# Designing a minibinder for an S1 motif domain-containing protein

How can a small helical protein grip a surface where exposed aromatic and aliphatic side chains lie among charges and backbone polar groups? It must cover the oily patches without stranding polar atoms away from water. That is the problem posed by this S1 motif domain-containing protein from Gammaproteobacteria.

Target sequence: MNQDKVLATIKSKFDLGYIVVLESGEEAQLRVLEQKGRELEFHIAGTEEKLYGQQILVYITYRDERYCSVSQFSPAEREEREGLEKKKKYARETCKVGGRHIVEIENDYEWGYLCSEVSGFLSGAIKKPAPLLVVGQVIEAVIIGKNKNGAPYMEVYNSSNA

Starting binder, 74 residues: NKEVKIIKKLFKEVAEGKDTEEKLIEVIRLLKELGFDKISEEKYIILLSSAFYYAKKLLSREGLEKFQFEYYFG

Co-folded model of the target and the binder:
């Protein structure tokens, strides 16, 4: 299944990651979203040069005559990640004002709460003033609007509202 | 694509650690302007995921709070 794993040598950096050299001599891009572990940490810290000349294992994700890109994630890991992001995007695109969702409170900010569906892929926000909620609490929320990115904002559902 | 070039420059400045909060908020604003009209869905997901990744890793709790506010309500 994971037959495209190859050794690559870290050569330099660019705006969104590392330039690496494959055993073939081919240059490839290892973008930040495709990094993990030490390589990601050094990129975030701005100390990428400490890794130059070192070898890492990567998977080739795209190749043609002019471009090559690689990832530290296996094809299965990338497929799962991309599938999850598509499900989240679909949930945002299809949710409707008035829709009710069972959500868990994930963050409590001065301006409001962030929440995510317990059994789905929708995330949203509840703006304060609002009922007092705690992180980890599960509530029913109703969508009252959507922002320009399609992400919903909600309020605590109160069935007595007419 | 003009907005994508600006976003890439902002990510570079974020990686250098200067004005990180302001830069990431600007990235979210530019992604809103790009929407789904001017770039592919795959590219949009990558840029948006990068912005959230940097925000979660680099911003203080207060900075992330402002970033999330901008995403939902900005």
């Amino acid at each position: 299944m994971n037959q495209d794993k190859v050794l690559a040598t870290i050569k330099s950096k660019f705006d969104l990651g590392y330039i690496v050299v494959l055993e073939s001599g081919e240059e490839a891009q290892l973008r930040v979203l495709e990094q993990k572990g030490r390589e990601l940490e050094f990129h975030i810290a701005g100390t990428e040069e400490k890794l130059y000349g070192q070898q890492i294992l990567v998977y080739i994700t795209y190749r043609d005559e002019r471009y090559c890109s690689v990832s530290q994630f296996s094809p299965a890991e990338r497929e799962e990640r991309e599938g999850l992001e598509k499900k989240k995007k679909y949930a945002r695109e299809t949710c409707k004002v008035g829709g009710r969702h069972i959500v868990e409170i994930e963050n409590d900010y001065e301006w409001g709460y962030l929440c995510s569906e317990v059994s789905g892929f929708l995330s949203g926000a509840i703006k304060k003033p609002a009922p007092l909620l705690v992180v980890g609490q599960v509530i029913e929320a109703v969508i009252i609007g959507k922002n320009k990115n399609g992400a919903p904002y909600m309020e605590v559902y109160n069935s007595s509202n007419a | 694509n003009k907005e994508v070039k600006i976003i890439k420059k902002l990510f570079k400045e974020v990686a250098e650690g200067k004005d990180t909060e302001e830069k990431l908020i600007e990235v979210i604003r530019l992604l809103k302007e790009l929407g789904f009209d001017k770039i592919s869905e795959e590219k949009y997901i990558i840029l948006l995921s990068s912005a959230f990744y940097y925000a979660k890793k680099l911003l203080s709790r207060e900075g992330l709070e402002k970033f999330q506010f901008e995403y939902y309500f900005g």

All structures and binding effects here are computed, so experiments might show otherwise. Each trial makes one swap in the incumbent, the best design so far.

## Trial 1: Q to Y at position 68

In binder helix 4, Q68 rests against target Y109 and L114. What does an aromatic ring do here?

Prediction: Modelled affinity increases, and Y68 joins the incumbent. It touches the same pair, probably covering them more fully, while binder R61 gains contact with target Y109.

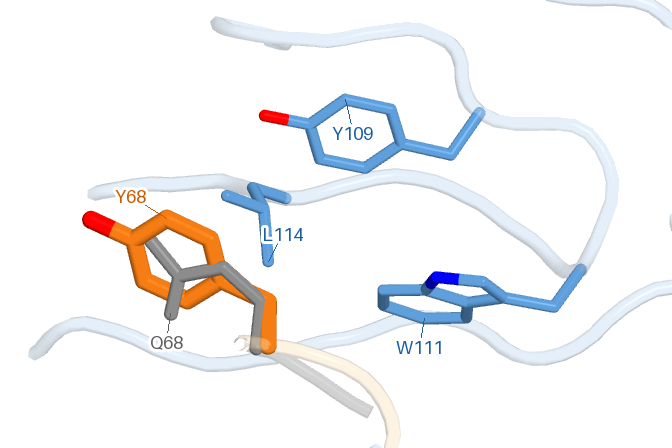
Q (gray) to Y (orange) at position 68, with target Y109, W111 and L114 in blue. Each close-up shows one of several predicted models, with close polar atoms joined by dashes; only those that persist from model to model count as bonds in the text.

## Trial 2: E to R at position 41

Binder E41, in helix 3, forms a salt bridge with target K89 but lies near target E93. How does reversing its charge play out?

Prediction: The variant is a poorer predicted binder. R41 finds no lasting partner, suggesting that the bridge outweighs any repulsion relieved.

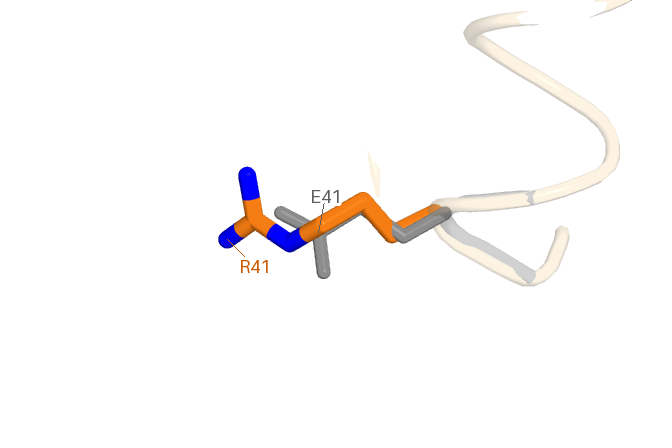
E to R at position 41, with the old binder overlaid on the new pose and no target residue close enough to draw.

## Trial 3: Y to F at position 72

Binder Y72, in helix 4, nestles among target L114, G124, A125, A151 and P152, hydrogen bonding to the G124 backbone. What follows from removing its hydroxyl?

Prediction: Computed affinity decreases sharply, and the binder shifts. F72 keeps those neighbors but cannot make the hydrogen bond, which may position the ring.

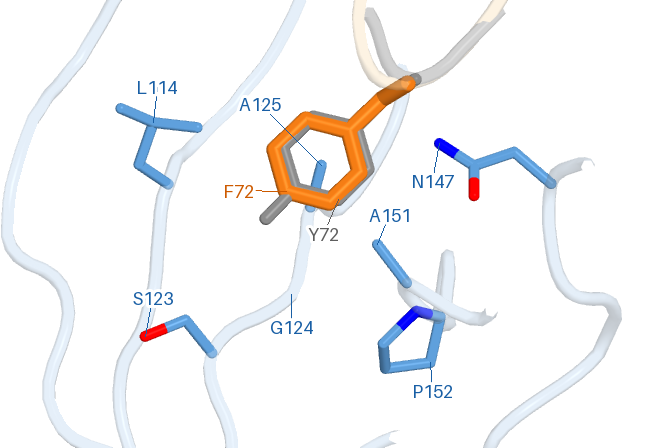
Y to F at position 72, among target L114, G124, A125, A151 and P152.

## Trial 4: Y to F at position 68

Binder Y68 lies against target Y109 and L114. How does a plain phenyl ring compare?

Prediction: It makes a far poorer predicted binder, with no reliable placement. Both Q and Y support an interface, so a polar tip may matter, though no specific hydrogen bond explains this.

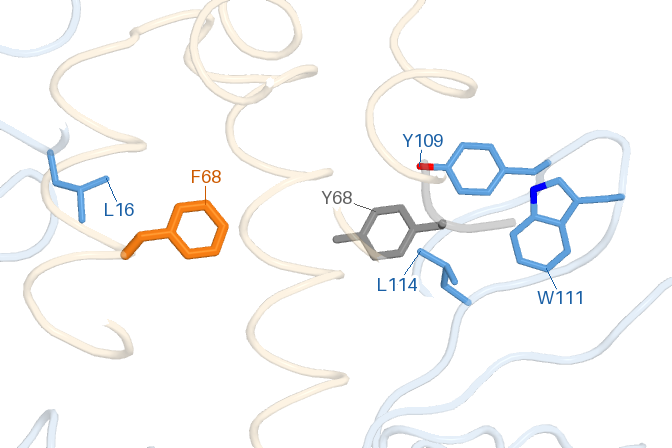
Y to F at position 68, overlaid on the earlier pose beside target Y109, W111 and L114.

## Trial 5: Y to L at position 72

Binder Y72 sits between target L114, A125 and A151 and bonds to G124. What if it becomes aliphatic?

Prediction: Expected affinity decreases greatly, and the binding geometry becomes uncertain. Leucine, like phenylalanine, lacks the hydroxyl, and probably also fills the space less well.

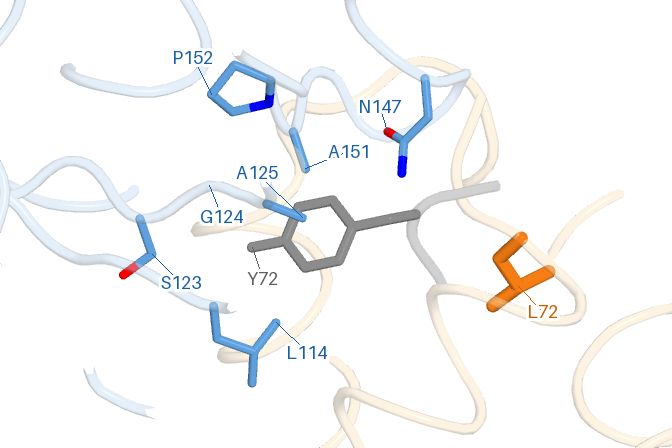
Y to L at position 72, overlaid on the earlier pose near target L114, G124 and A151.

## Trial 6: E to I at position 65

In helix 4, binder E65 touches target Y109, E110 and W111. Its backbone bonds to W111, and its side chain to the E110 backbone, close to that residue's negative charge. How does a nonpolar replacement fare?

Prediction: The result is a much poorer predicted binder that cannot be placed confidently. The carboxylate's hydrogen bond may be worth more than the repulsion costs.

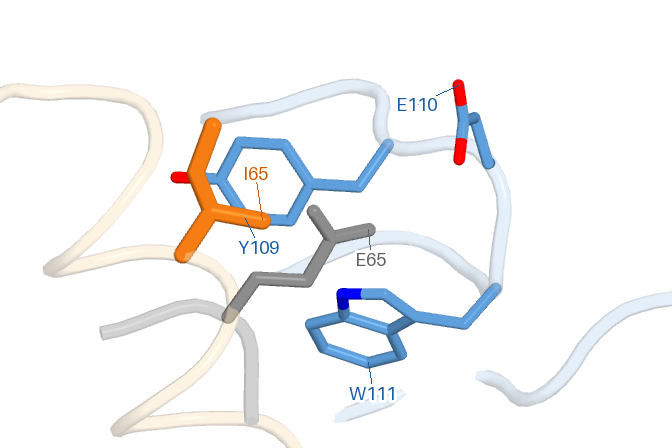
E to I at position 65, beside target Y109, E110 and W111.

## Trial 7: L to Y at position 64

Binder L64, in helix 4, only grazes target Y109. What does a larger side chain change?

Prediction: Modelled affinity decreases. Y64 still hardly reaches Y109, the binder moves, and its R61 loses contact with target D108 and Y109, a plausible source of the penalty.

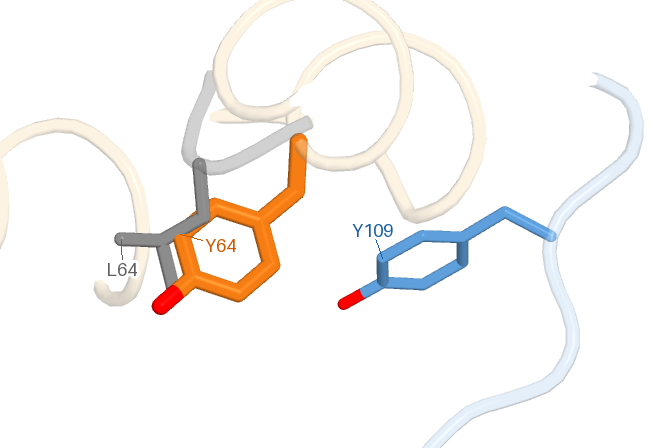
L to Y at position 64, near target Y109.

## Trial 8: E to H at position 16

Binder E16, in helix 1, has no consistent target contact. Does histidine make a difference?

Prediction: There is a large decrease in expected affinity, and no dependable pose emerges. The contacts do not explain it.

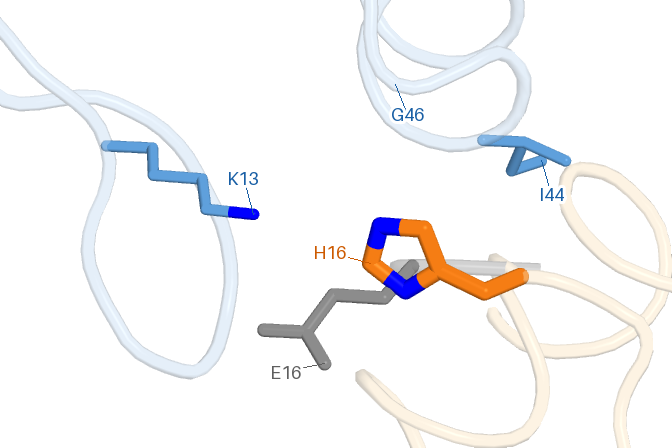
E to H at position 16, overlaid on the earlier pose near target K13, I44 and G46.

## Trial 9: E to F at position 65

Binder E65 bonds to the target E110 backbone, between Y109 and W111. Does a ring suit these aromatic surroundings?

Prediction: This is a far poorer predicted binder, its placement unresolved. As with isoleucine, losing the side-chain hydrogen bond is a likely cause.

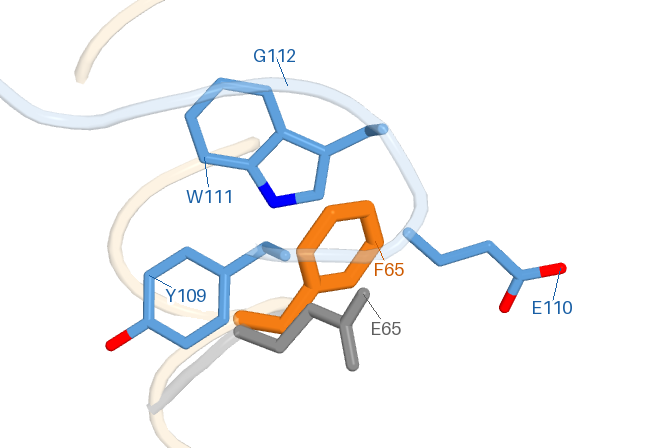
E to F at position 65, overlaid on the earlier pose beside target Y109, E110 and W111.

## Trial 10: F to M at position 69

Binder F69, in helix 4, leans on target W111. What happens with a flexible hydrophobic chain?

Prediction: Computed affinity decreases. M69 still meets W111, but a rigid, flat ring probably matches the indole better.

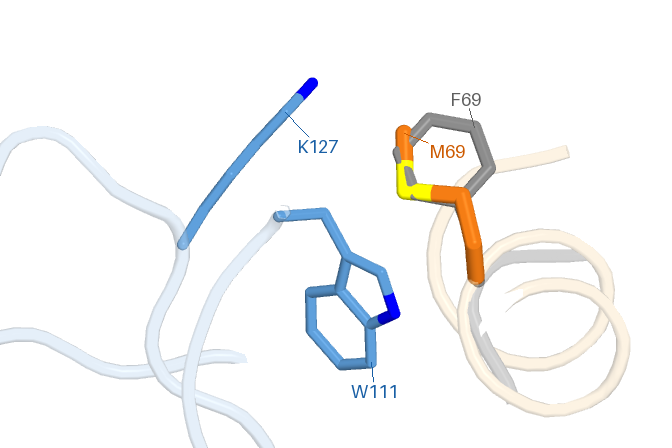
F to M at position 69, with target W111 and K127.

## Trial 11: K to M at position 32

From helix 2, binder K32 brushes target K148 and N149. What comes of an uncharged chain of similar length?

Prediction: A better predicted binder results and becomes the incumbent. M32 contacts target N147, and its backbone hydrogen bonds to target K148. The binder shifts, its E42 forming a salt bridge with target R31. Removing a positive charge near K148 may ease this approach.

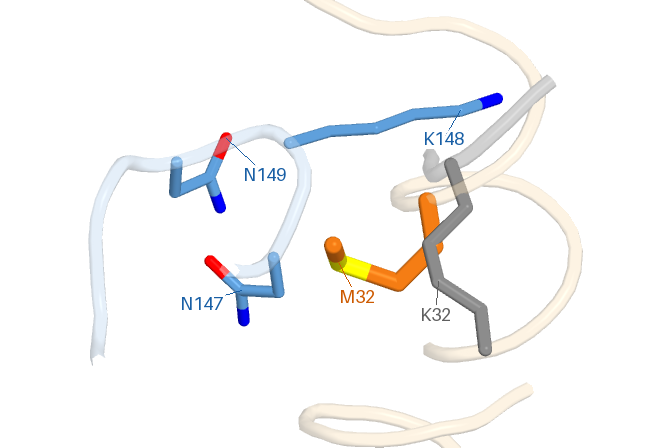
K to M at position 32, with the old binder overlaid on the new pose near target N147, K148 and N149.

## Trial 12: K to L at position 12

Binder K12, in helix 1, skims target A45 and T47. How does leucine compare?

Prediction: Modelled affinity is about unchanged, so the incumbent keeps K12. L12 makes no persistent contact, consistent with a peripheral position.

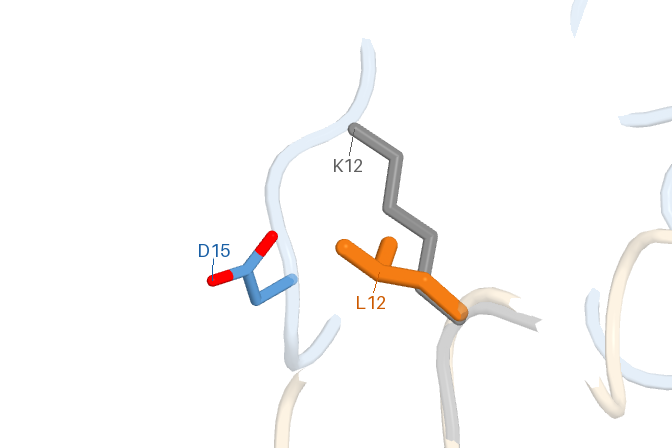
K to L at position 12, with the old binder overlaid on the new pose near target D15.

## Trial 13: F to E at position 73

Binder F73, in helix 4, contacts target W111, A125, K127 and Y153. What does an acid do beside that lysine?

Prediction: Expected affinity decreases steeply, leaving no trustworthy pose. Any attraction to K127 presumably cannot repay lost ring packing and the cost of burying a charge.

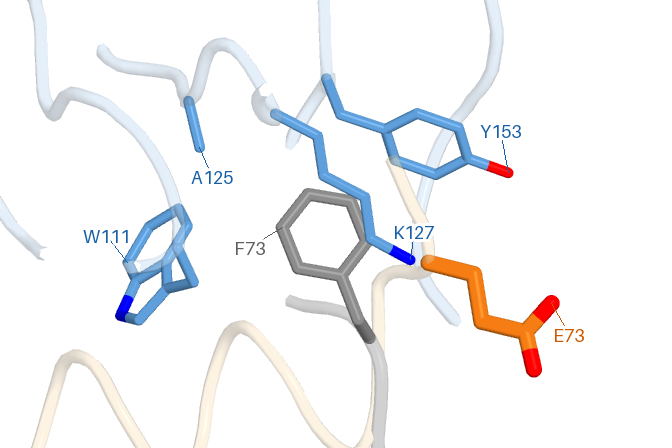
F to E at position 73, overlaid on the earlier pose among target W111, A125, K127 and Y153.

## Trial 14: E to V at position 65

Binder E65 lies along target Y109, E110 and W111. How does a small branched residue fare?

Prediction: Valine gives a much poorer predicted binder with no settled placement. Like isoleucine and phenylalanine, it lacks a side-chain hydrogen bond acceptor, suggesting that polarity matters more than size.

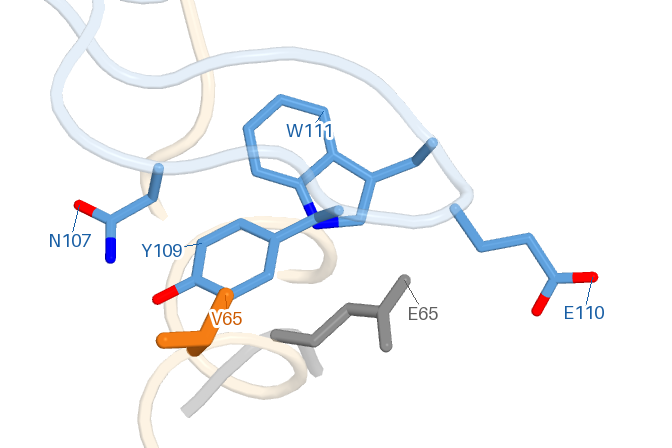
E to V at position 65, overlaid on the earlier pose beside target Y109, E110 and W111.

## Trial 15: R to Y at position 61

Binder R61, in helix 4, hydrogen bonds to the target D108 backbone and touches target Y109. What changes with tyrosine?

Prediction: Computed affinity stays roughly level, and R61 remains. Y61 makes both contacts, probably because it also combines a donor with a flat surface, although binder E42 and I46 lose contacts elsewhere.

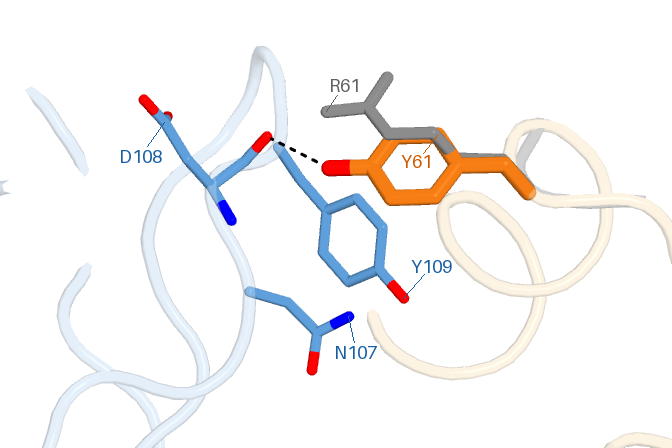
R to Y at position 61, with the old binder overlaid on the new pose near target D108 and Y109.

## Trial 16: F to L at position 36

Binder F36, in a loop, scarcely reaches target N149. Does its ring matter?

Prediction: The variant is a comparable predicted binder, and the incumbent stands. L36 has no stable target contact, but there was apparently little to lose.

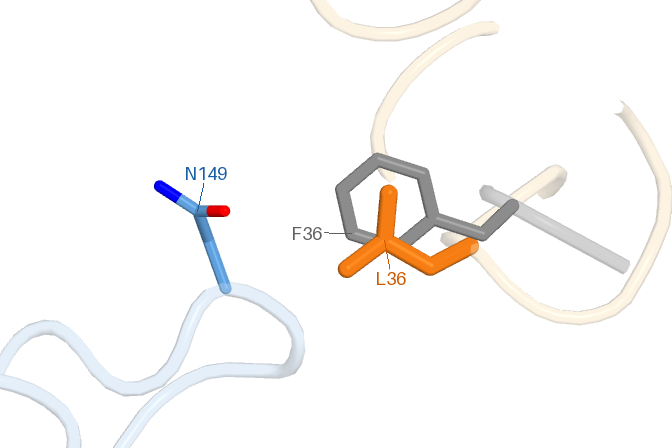
F to L at position 36, near target N149.

## Trial 17: Y to L at position 54

Binder Y54, in helix 3, touches target I44 and hydrogen bonds to the backbone of target E41. What does a smaller, nonpolar residue do?

Prediction: Modelled affinity increases, and L54 enters the incumbent. It keeps the I44 contact without the hydrogen bond. Leucine may fit this aliphatic patch more comfortably, though no new contact accounts for the gain.

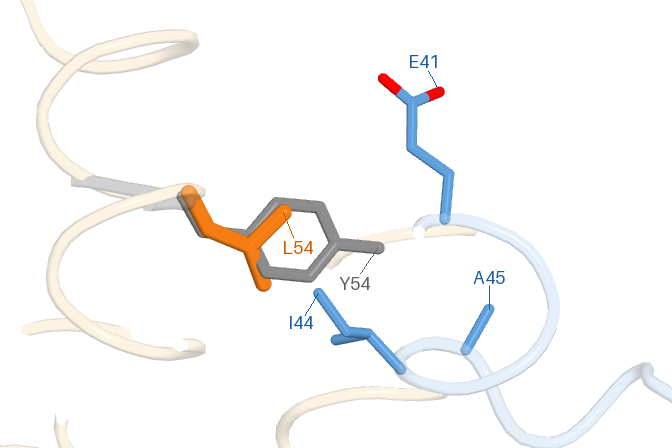
Y to L at position 54, beside target E41, I44 and A45.

## The resulting design

The best design carries Q to Y at position 68, K to M at position 32 and Y to L at position 54. It is a far better predicted binder than the start, with a confidently modelled interface.

Final sequence: NKEVKIIKKLFKEVAEGKDTEEKLIEVIRLLMELGFDKISEEKYIILLSSAFYLAKKLLSREGLEKFYFEYYFG

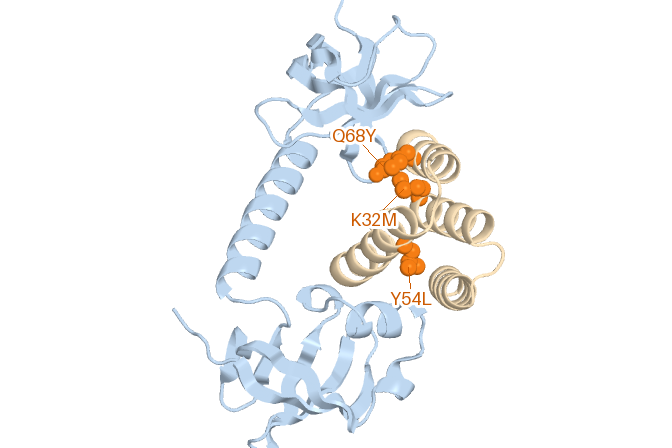
The final complex, with the target pale blue, the binder pale orange and side chains that differ from the start as orange spheres.

## What this target wants

The predictions favor an aromatic face on binder helix 4: Y68 against target Y109 and L114, F69 and F73 around target W111, and Y72 beside target G124 and A125. They prefer tyrosine to phenylalanine at 68 and 72, although the G124 hydrogen bond does not appear in every model. They also favor polar partners for the target backbone: glutamate at 65 and a donor, R or Y, at 61.

Elsewhere, they favor uncharged M32 near target N147 and K148, aliphatic L54 on target I44, and an acid at binder position 41 facing target K89. Binder positions 12 and 36 tolerate leucine without benefit.

The predictions argue against nonpolar residues at binder position 65, leucine at 72, an acid at 73, methionine at 69, arginine at 41, tyrosine at 64 and, for unexplained reasons, histidine at 16.